# Shaping a nanobody against an acyl carrier protein

An aspartate on a helix, carrying a negative charge beside a patch of alanines and aromatic rings, marked this site on the target, an acyl carrier protein from Actinomycetes. All structures and binding outcomes here were computed, not measured.

Target sequence: MSLRADLYADITGFLTAKCDADPDELSAESDLYNDIGIDSLDLVAMAQTLQGAYGISMDDERIGSLRTVGDVLEFAVSKVETTATV

Starting nanobody: EVQLVESGGGLVQPGGSLRLSCAASGRTSSIYAMAWYRQAPGKGRELVAGIRGDYVIIYADSVKGRFTISRDNAKNTLYLQMNSLRPEDTAVYYCAALTDWLDLFEMRRAENYDYWGQGTLVTVSS

A model of the two together, with the target as the first chain:
């Protein structure tokens, strides 16, 4: 699968496995807090999981501004692509 | 079908190193994820390291910094470089493969892998 597809599936997999999200209701437009109901610790844990597996650095202060699954996806894609180009 | 054959196990003293190899054959172009698992006597199989696609490598916390997984796609071979070996690393090491995608948590569950090698014994003892 492509990088974007891999990251989307890992993000939604985290939400399903660790945060009890319904996989049938998840989309890029899903609001992490209002639709899924995660807290800031869950978001940090997800970011750390992606960081370890993809070999990237997720900036903690920007993580707090992410609202949707799509926001997390685009942030992570950007970090992987920035790491790969250098 | 995919066949996996491990090699490189043996007896080594604490602090030593070993390199395990897993040669894959058969329909290897369909392999998407590969992993090393280990099973100590009286325990279940546990993940050691996994590789998925071009971007993802995971490790068990107990081996991080000491073990390195890698893959040579041209040779269809998975490697595990094991450094700074400890007695608790003693186990049968298994190569596992899957032709489907797994998320980061499912990569850590042995029951999700369809193909397994016979195992190679690593003994770390004086």
């Amino acid at each position: 699968m492509s990088l974007r597809a891999d990251l989307y599936a890992d993000i939604t997999g985290f939400l399903t496995a660790k945060c009890d999200a319904d996989p049938d209701e998840l989309s890029a437009e899903s609001d992490l807090y209002n639709d899924i109901g995660i807290d800031s610790l869950d978001l940090v844990a997800m970011a750390q999981t992606l960081q370890g597996a993809y070999g990237i650095s997720m900036d903690d202060e920007r993580i707090g501004s992410l609202r949707t699954v799509g926001d997390v996806l685009e942030f992570a894609v950007s970090k992987v692509e920035t790491t790969a180009t250098v | 079908e995919v066949q996996l054959v491990e090699s490189g196990g043996g007896l080594v003293q604490p602090g030593g190193s070993l390199r395990l190899s897993c040669a894959a054959s058969g329909r290897t172009s369909s392999i998407y994820a590969m992993a090393w698992y280990r099973q100590a006597p009286g325990k279940g199989r546990e993940l050691v390291a996994g590789i998925r696609g071009d971007y993802v490598i995971i490790y068990a916390d107990s081996v991080k910094g000491r073990f390195t997984i890698s893959r040579d796609n041209a040779k269809n071979t998975l490697y595990l470089q094991m450094n700074s070996l400890r007695p608790e690393d003693t186990a049968v090491y298994y190569c596992a493969a899957l032709t489907d995608w797994l998320d980061l948590f499912e990569m850590r569950r042995a029951e999700n892998y369809d193909y397994w090698g016979q195992g190679t014994l690593v003994t770390v003892s004086s």

Numbering is sequential along each chain, not by an antibody scheme.

That aspartate was target Asp10. In the starting model it formed a salt bridge with binder Arg52, in the CDR2 loop, and a hydrogen bond with the backbone of binder Leu104, in CDR3. Each variant was made from the best design so far, called the parent sequence, and every mutation was in the binder.

## 1. Tyr55→Gly and Phe105→Trp

Tyr55→Gly with Phe105→Trp was predicted to be strongly affinity-reducing. Binder Tyr55 had rested against target Leu3, Tyr54 and Val80, and binder Phe105 against target Phe14 and Lys18. The variant could not be placed reliably and was dropped. Removing one ring may have left a gap, or enlarging the other may have caused crowding.

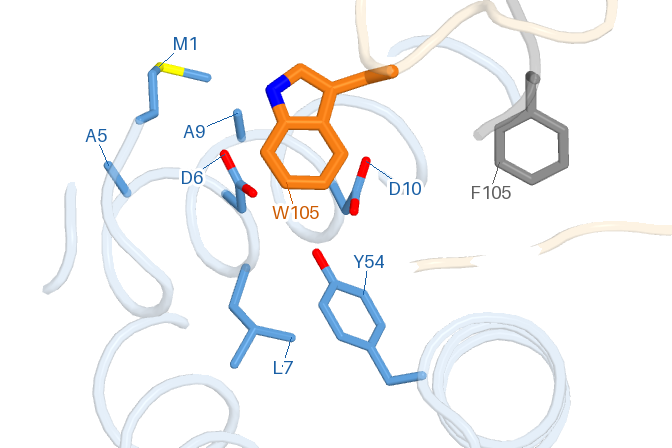
Phe105→Trp overlaid on the parent's pose, with the old side chain gray, the new one orange and target residues, including Asp6, Asp10 and Tyr54, blue. These views use one predicted model apiece and draw its polar contacts as dashes; the text follows the consensus of the predictions, so the two can differ.

## 2. Ile57→Thr, Trp101→Tyr and Asp103→Asn

Against the parent sequence, the Ile57→Thr, Trp101→Tyr and Asp103→Asn variant was predicted to bind better. Binder Thr57 kept the backbone hydrogen bond to target Ala53. Binder Tyr101 lay on target Met1, Asp6 and Ala9, now hydrogen-bonding to the Asp6 backbone. Binder Asp103 had only grazed target Asp10 and Gly13, whereas asparagine settled against Ala9.

Elsewhere, binder Val56 gained target Ala53, and binder Phe105 gained target Gly13 and Ala17. Binder Tyr32 lost its bond to target Met1, and binder Ile58 left target Ala53. Removing a negative charge near Asp10 plausibly helped, although no mutation was isolated. All three were carried forward.

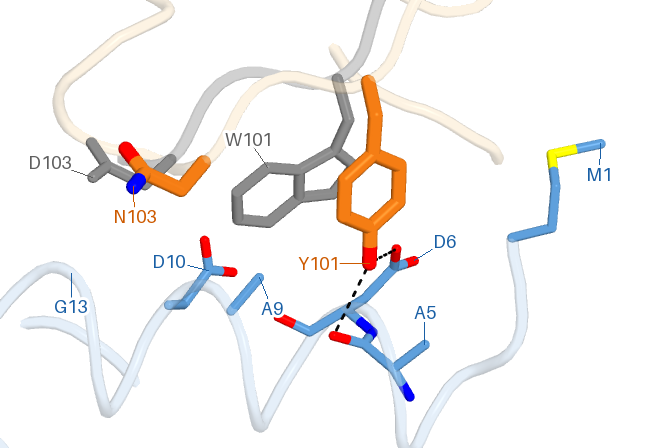
Trp101→Tyr and Asp103→Asn beside target Met1, Asp6, Ala9 and Asp10.

## 3. Leu98→Ser

The Leu98→Ser form was modelled as gripping the target more tightly. Neither residue at this CDR3 position made steady contact with the target, and hydrogen bonds were lost from binder Tyr32 to target Asp6 and from binder Tyr101 to that aspartate's backbone. The contacts did not explain the gain. Ser98 joined the parent sequence.

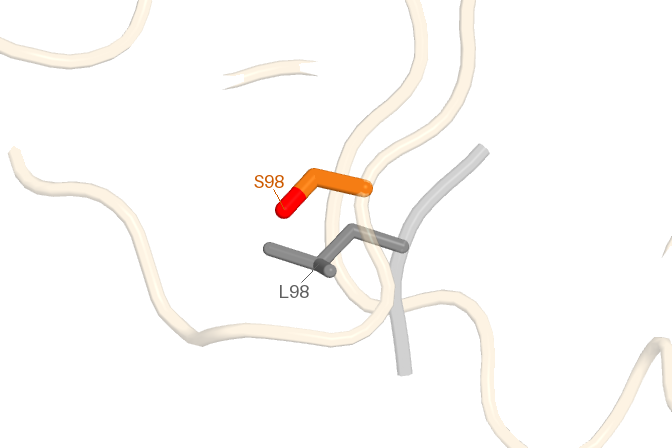
Leu98→Ser, with no target residue near enough to draw.

## 4. Leu104→Ala

Following Leu104→Ala, the nanobody was expected to bind far more weakly. Besides making its backbone bond, leucine had pressed against target Asp10 and Ala53. Alanine gave no dependable bound structure, perhaps because a methyl group filled too little of that space to steady the loop. Leucine stayed.

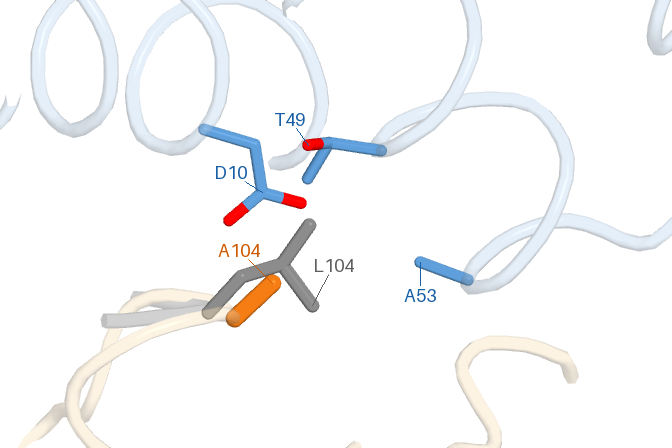
Leu104→Ala with target Asp10, Thr49 and Ala53.

## 5. Leu104→Val

The prediction for Leu104→Val was roughly affinity-neutral. Valine preserved the backbone bond and packing with target Asp10 but lost Ala53, while binder Phe105 gained target Thr49. A branched hydrocarbon apparently supplied the bulk that alanine lacked. With no clear advantage, it was not adopted.

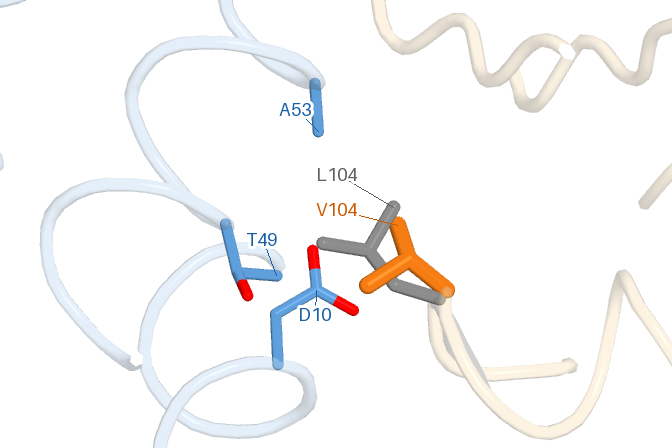
Leu104→Val among target Asp10, Thr49 and Ala53.

## 6. Val56→Ile and Leu104→Lys

Compared with the parent sequence, the Val56→Ile and Leu104→Lys variant had far worse computed binding. Binder Val56 had touched target Ala53 and Tyr54, and binder Leu104 target Asp10 and Ala53, but the new contacts were uncertain. Although lysine can pair with aspartate, its charge may have been costly in a space suited to hydrocarbon. The pair was discarded.

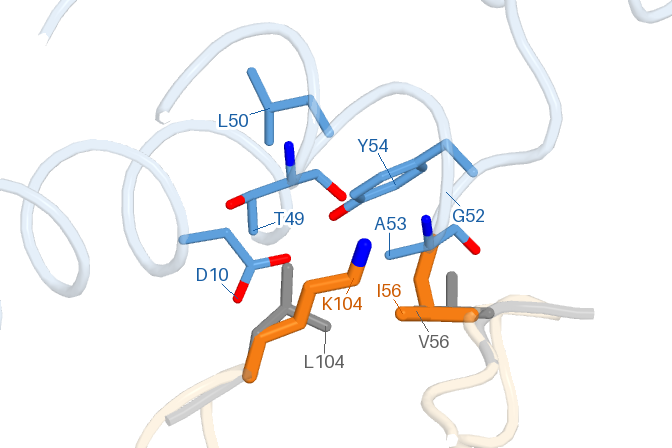
Leu104→Lys and Val56→Ile laid onto the parent's pose near target Asp10, Ala53 and Tyr54.

## 7. Thr57→Met, Asn103→Ile and Leu104→Val

The form carrying Thr57→Met, Asn103→Ile and Leu104→Val was predicted to grip far less tightly. Binder Thr57 had bonded to target Ala53 through its backbone, while binder Asn103 had brushed target Ala9, Asp10 and Gly13. No trustworthy complex emerged, and nothing was kept. Since Val104 alone had been tolerated, suspicion fell on the other two mutations or on the combination.

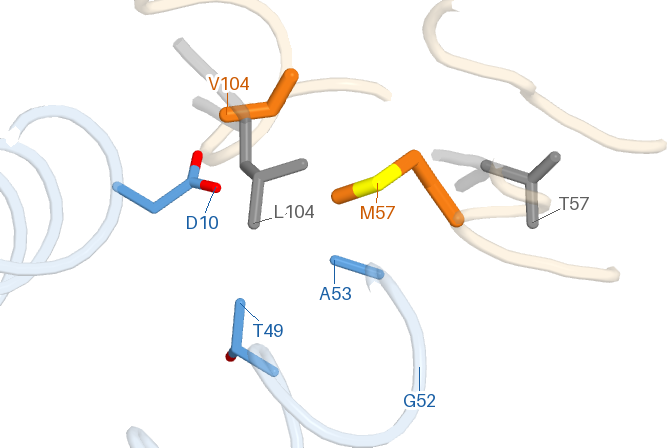
Leu104→Val and Thr57→Met with target Asp10, Thr49, Gly52 and Ala53.

## 8. Val56→Ile and Arg108→Glu

After Val56→Ile and Arg108→Glu, the nanobody was predicted to bind more strongly. Binder Ile56, one carbon larger, retained target Ala53 and Tyr54 and also reached Asp6. Binder Arg52 gained a salt bridge to that same aspartate.

Binder position 108 in CDR3 had no steady target contact before or after, although reversing its charge could have influenced the loop. The added contacts offered a plausible explanation, but credit could not be divided between the mutations. Both entered the parent sequence.

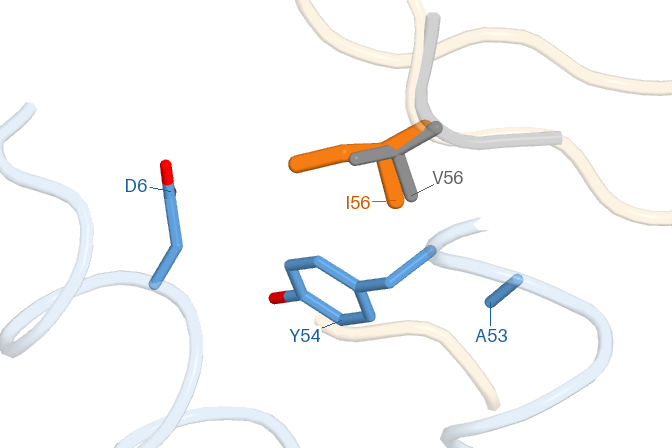
Val56→Ile beside target Asp6, Ala53 and Tyr54.

## 9. Leu104→Asn and Phe105→Val

Leu104→Asn with Phe105→Val was computed to be sharply affinity-reducing. Binder Phe105 had spanned target Gly13, Phe14, Ala17, Lys18 and Thr49, next to the leucine on target Asp10 and Ala53. The variant's placement was unresolved. Making one side chain polar and shrinking its neighbour probably eroded a shared hydrophobic surface. The parent sequence stood.

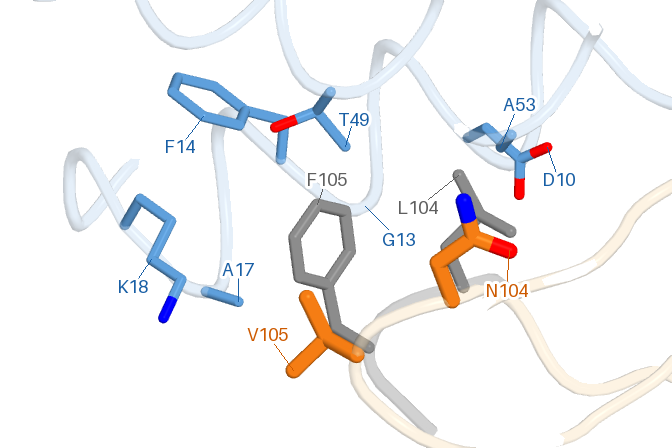
Phe105→Val and Leu104→Asn superimposed on the parent's pose, with target Asp10, Phe14, Lys18 and Ala53.

## 10. Ile56→Trp and Phe105→Ile

The Ile56→Trp and Phe105→Ile variant was weighed against the parent sequence, and its predicted binding was far worse. It found no convincing position and was set aside. Tryptophan may have been too large for the space by target Asp6, Ala53 and Tyr54, or isoleucine may have covered the patch around target Phe14 less well than a flat ring.

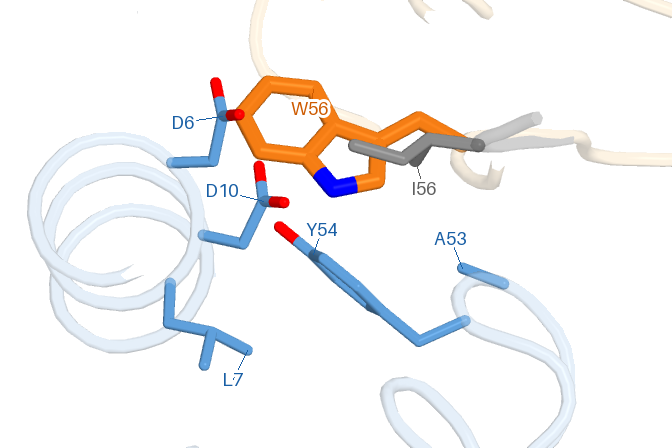
Ile56→Trp placed on the parent's pose near target Asp6, Asp10, Ala53 and Tyr54.

## 11. Thr57→Ile, Tyr101→Trp and Asn103→Asp

With Thr57→Ile, Tyr101→Trp and Asn103→Asp, the modelled grip was much looser. The replaced residues had contacted target Ala53, Met1, Asp6 and Ala9, and no reliable arrangement took their place. These mutations reversed those of variant 2, supporting that trio's value in the newer background. Renewed repulsion near target Asp10 may have contributed. The reversal was not kept.

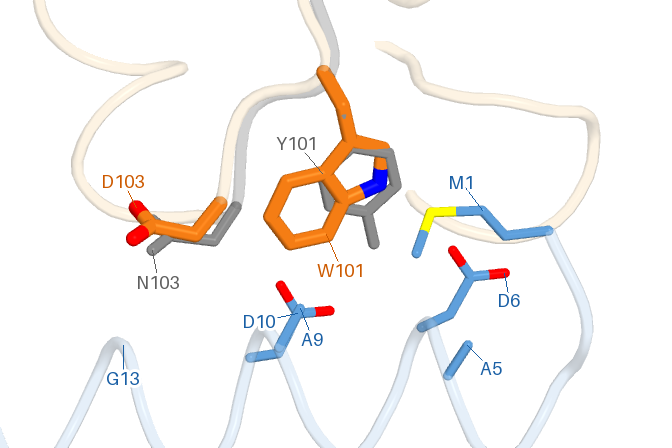
Tyr101→Trp and Asn103→Asp overlaid on the parent's pose by target Met1, Asp6, Ala9 and Asp10.

## 12. Arg52→Tyr

Following Arg52→Tyr, predicted binding was far weaker. Arginine had formed salt bridges with target Asp6 and Asp10 and a hydrogen bond with target Tyr54. Tyrosine can donate a hydrogen bond but cannot offset neighbouring negative charges, which probably explained why no well-defined complex appeared. Arginine was retained.

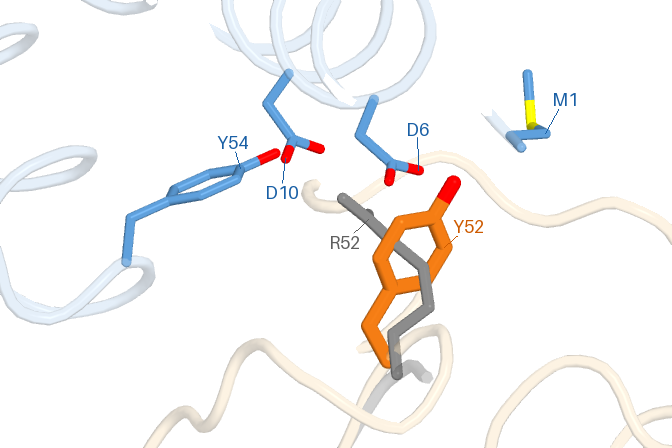
Arg52→Tyr laid onto the parent's pose among target Met1, Asp6, Asp10 and Tyr54.

## 13. Arg52→Ala and Leu104→Tyr

Arg52→Ala with Leu104→Tyr was predicted to be heavily affinity-reducing. Both original residues had engaged target Asp10, and the variant's contacts could not be established. Alanine removed the positive charge, while tyrosine put a larger ring in leucine's place by target Ala53. Either might have caused the loss, and neither was adopted.

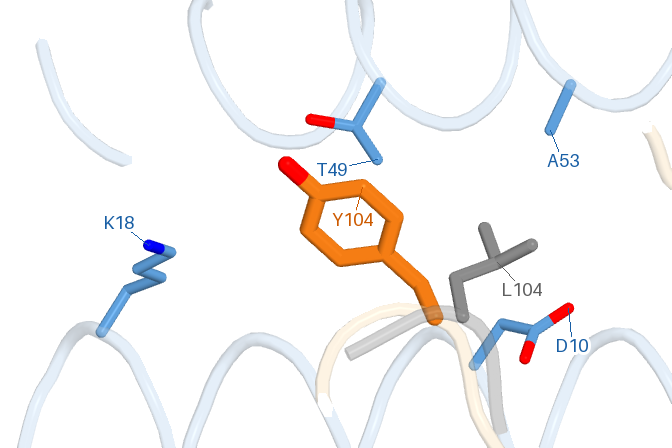
Leu104→Tyr superimposed on the parent's pose with target Asp10, Lys18, Thr49 and Ala53.

## 14. Thr57→Ile and Tyr101→Trp

Set beside the parent sequence, the Thr57→Ile and Tyr101→Trp variant was computed to bind far worse. Binder Ile57 merely skimmed target Gly52 and Ala53, without the backbone bond. Binder Trp101 lay against target Met1, Asp6 and Ala9 but lacked tyrosine's hydrogen bond to Asp6. Binder Arg52 also lost its bridge to target Asp6, and binder Ile56 lost target Asp6 and Ala53.

The bulkier pair seemed to shift the interface and was rejected. Because binder Asn103 remained, the loss in variant 11 was unlikely to reflect charge alone.

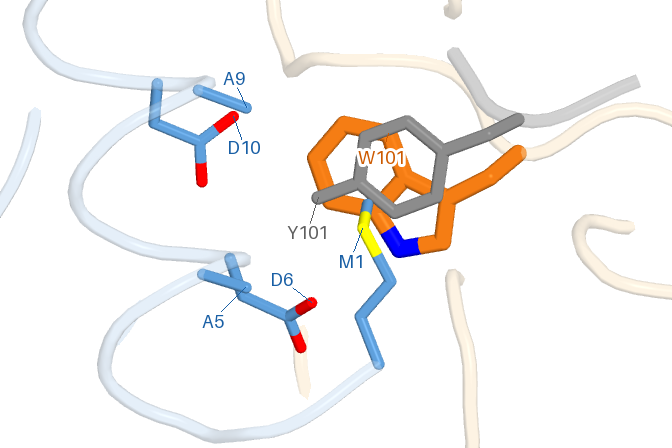
Tyr101→Trp beside target Met1, Asp6, Ala9 and Asp10.

## 15. Arg52→Tyr and Tyr55→Val

The Arg52→Tyr and Tyr55→Val form was expected to hold the target far less tightly. By then, binder Tyr55 made only glancing contact with target Leu3, Ala53, Tyr54 and Val80. The variant had no credible binding geometry and was dropped. Losing arginine's salt bridges was probably sufficient, as variant 12 suggested, so little could be learned about valine.

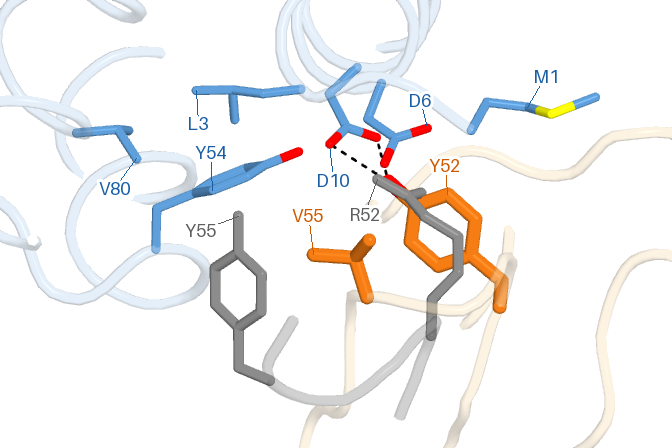
Arg52→Tyr and Tyr55→Val with target Leu3, Asp6, Asp10, Tyr54 and Val80.

## 16. Phe105→Val

After Phe105→Val, the nanobody was predicted to bind more weakly. Valine kept target Ala17 and Lys18 but lost Gly13, Phe14 and Thr49, although binder Leu104 picked up that threonine. The smaller side chain apparently covered too little surface, and phenylalanine stayed. The decline was milder than in variant 9, suggesting that Leu104→Asn had added to the damage there.

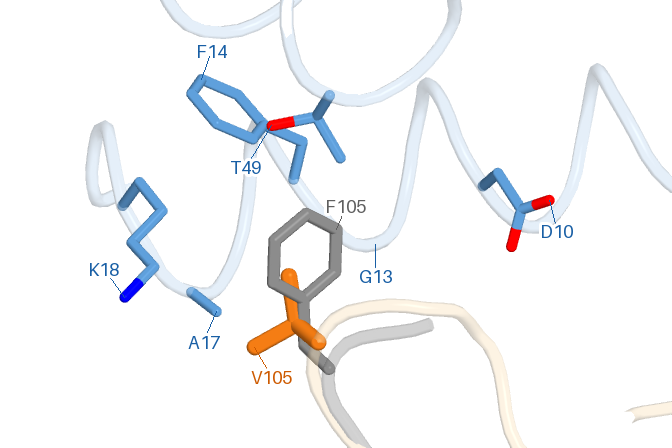
Phe105→Val near target Gly13, Phe14, Ala17, Lys18 and Thr49.

## The resulting design and what the target wanted

Variant 8 was the best overall, with far better predicted binding than the starting nanobody and a confidently modelled interface. It carried Val56→Ile, Ile57→Thr, Leu98→Ser, Trp101→Tyr, Asp103→Asn and Arg108→Glu.

Final sequence: EVQLVESGGGLVQPGGSLRLSCAASGRTSSIYAMAWYRQAPGKGRELVAGIRGDYITIYADSVKGRFTISRDNAKNTLYLQMNSLRPEDTAVYYCAASTDYLNLFEMERAENYDYWGQGTLVTVSS

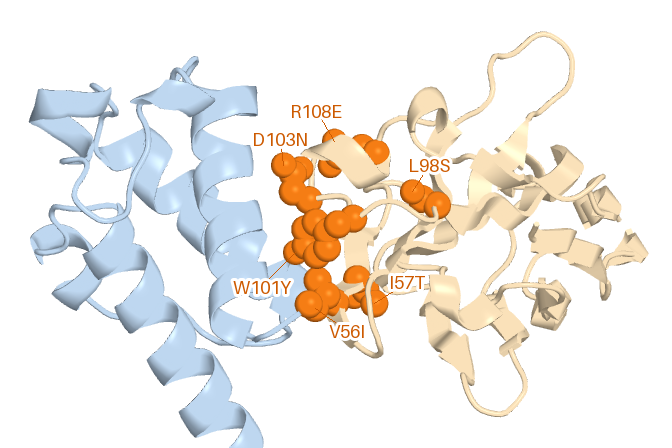
The whole final complex, with the target pale blue, the binder pale orange and side chains that differ from the start as orange spheres.

In the binder's CDR2, the predictions favored arginine at 52, pairing with target Asp6 and Asp10, and a medium-sized branched hydrocarbon at 56, against target Ala53 and Tyr54. In CDR3 they favored leucine or valine at 104, with its backbone bonded to target Asp10, and phenylalanine at 105, spread over the patch around target Phe14.

Binder Thr57, Tyr101 and Asn103 were favored as a group, providing a backbone bond to target Ala53, a hydrogen bond to target Asp6 and a neutral side chain by target Ala9. Binder Ser98 improved predicted binding without steady contact, while the contribution of Glu108 remained unknown.

The predictions argued most directly against replacing the binder's charged residue at 52, trimming 104 to alanine or giving up the ring at 105. Polar or aromatic residues at 104 and tryptophan at 56, 101 or 105 also fared poorly, although each was tested only alongside other mutations.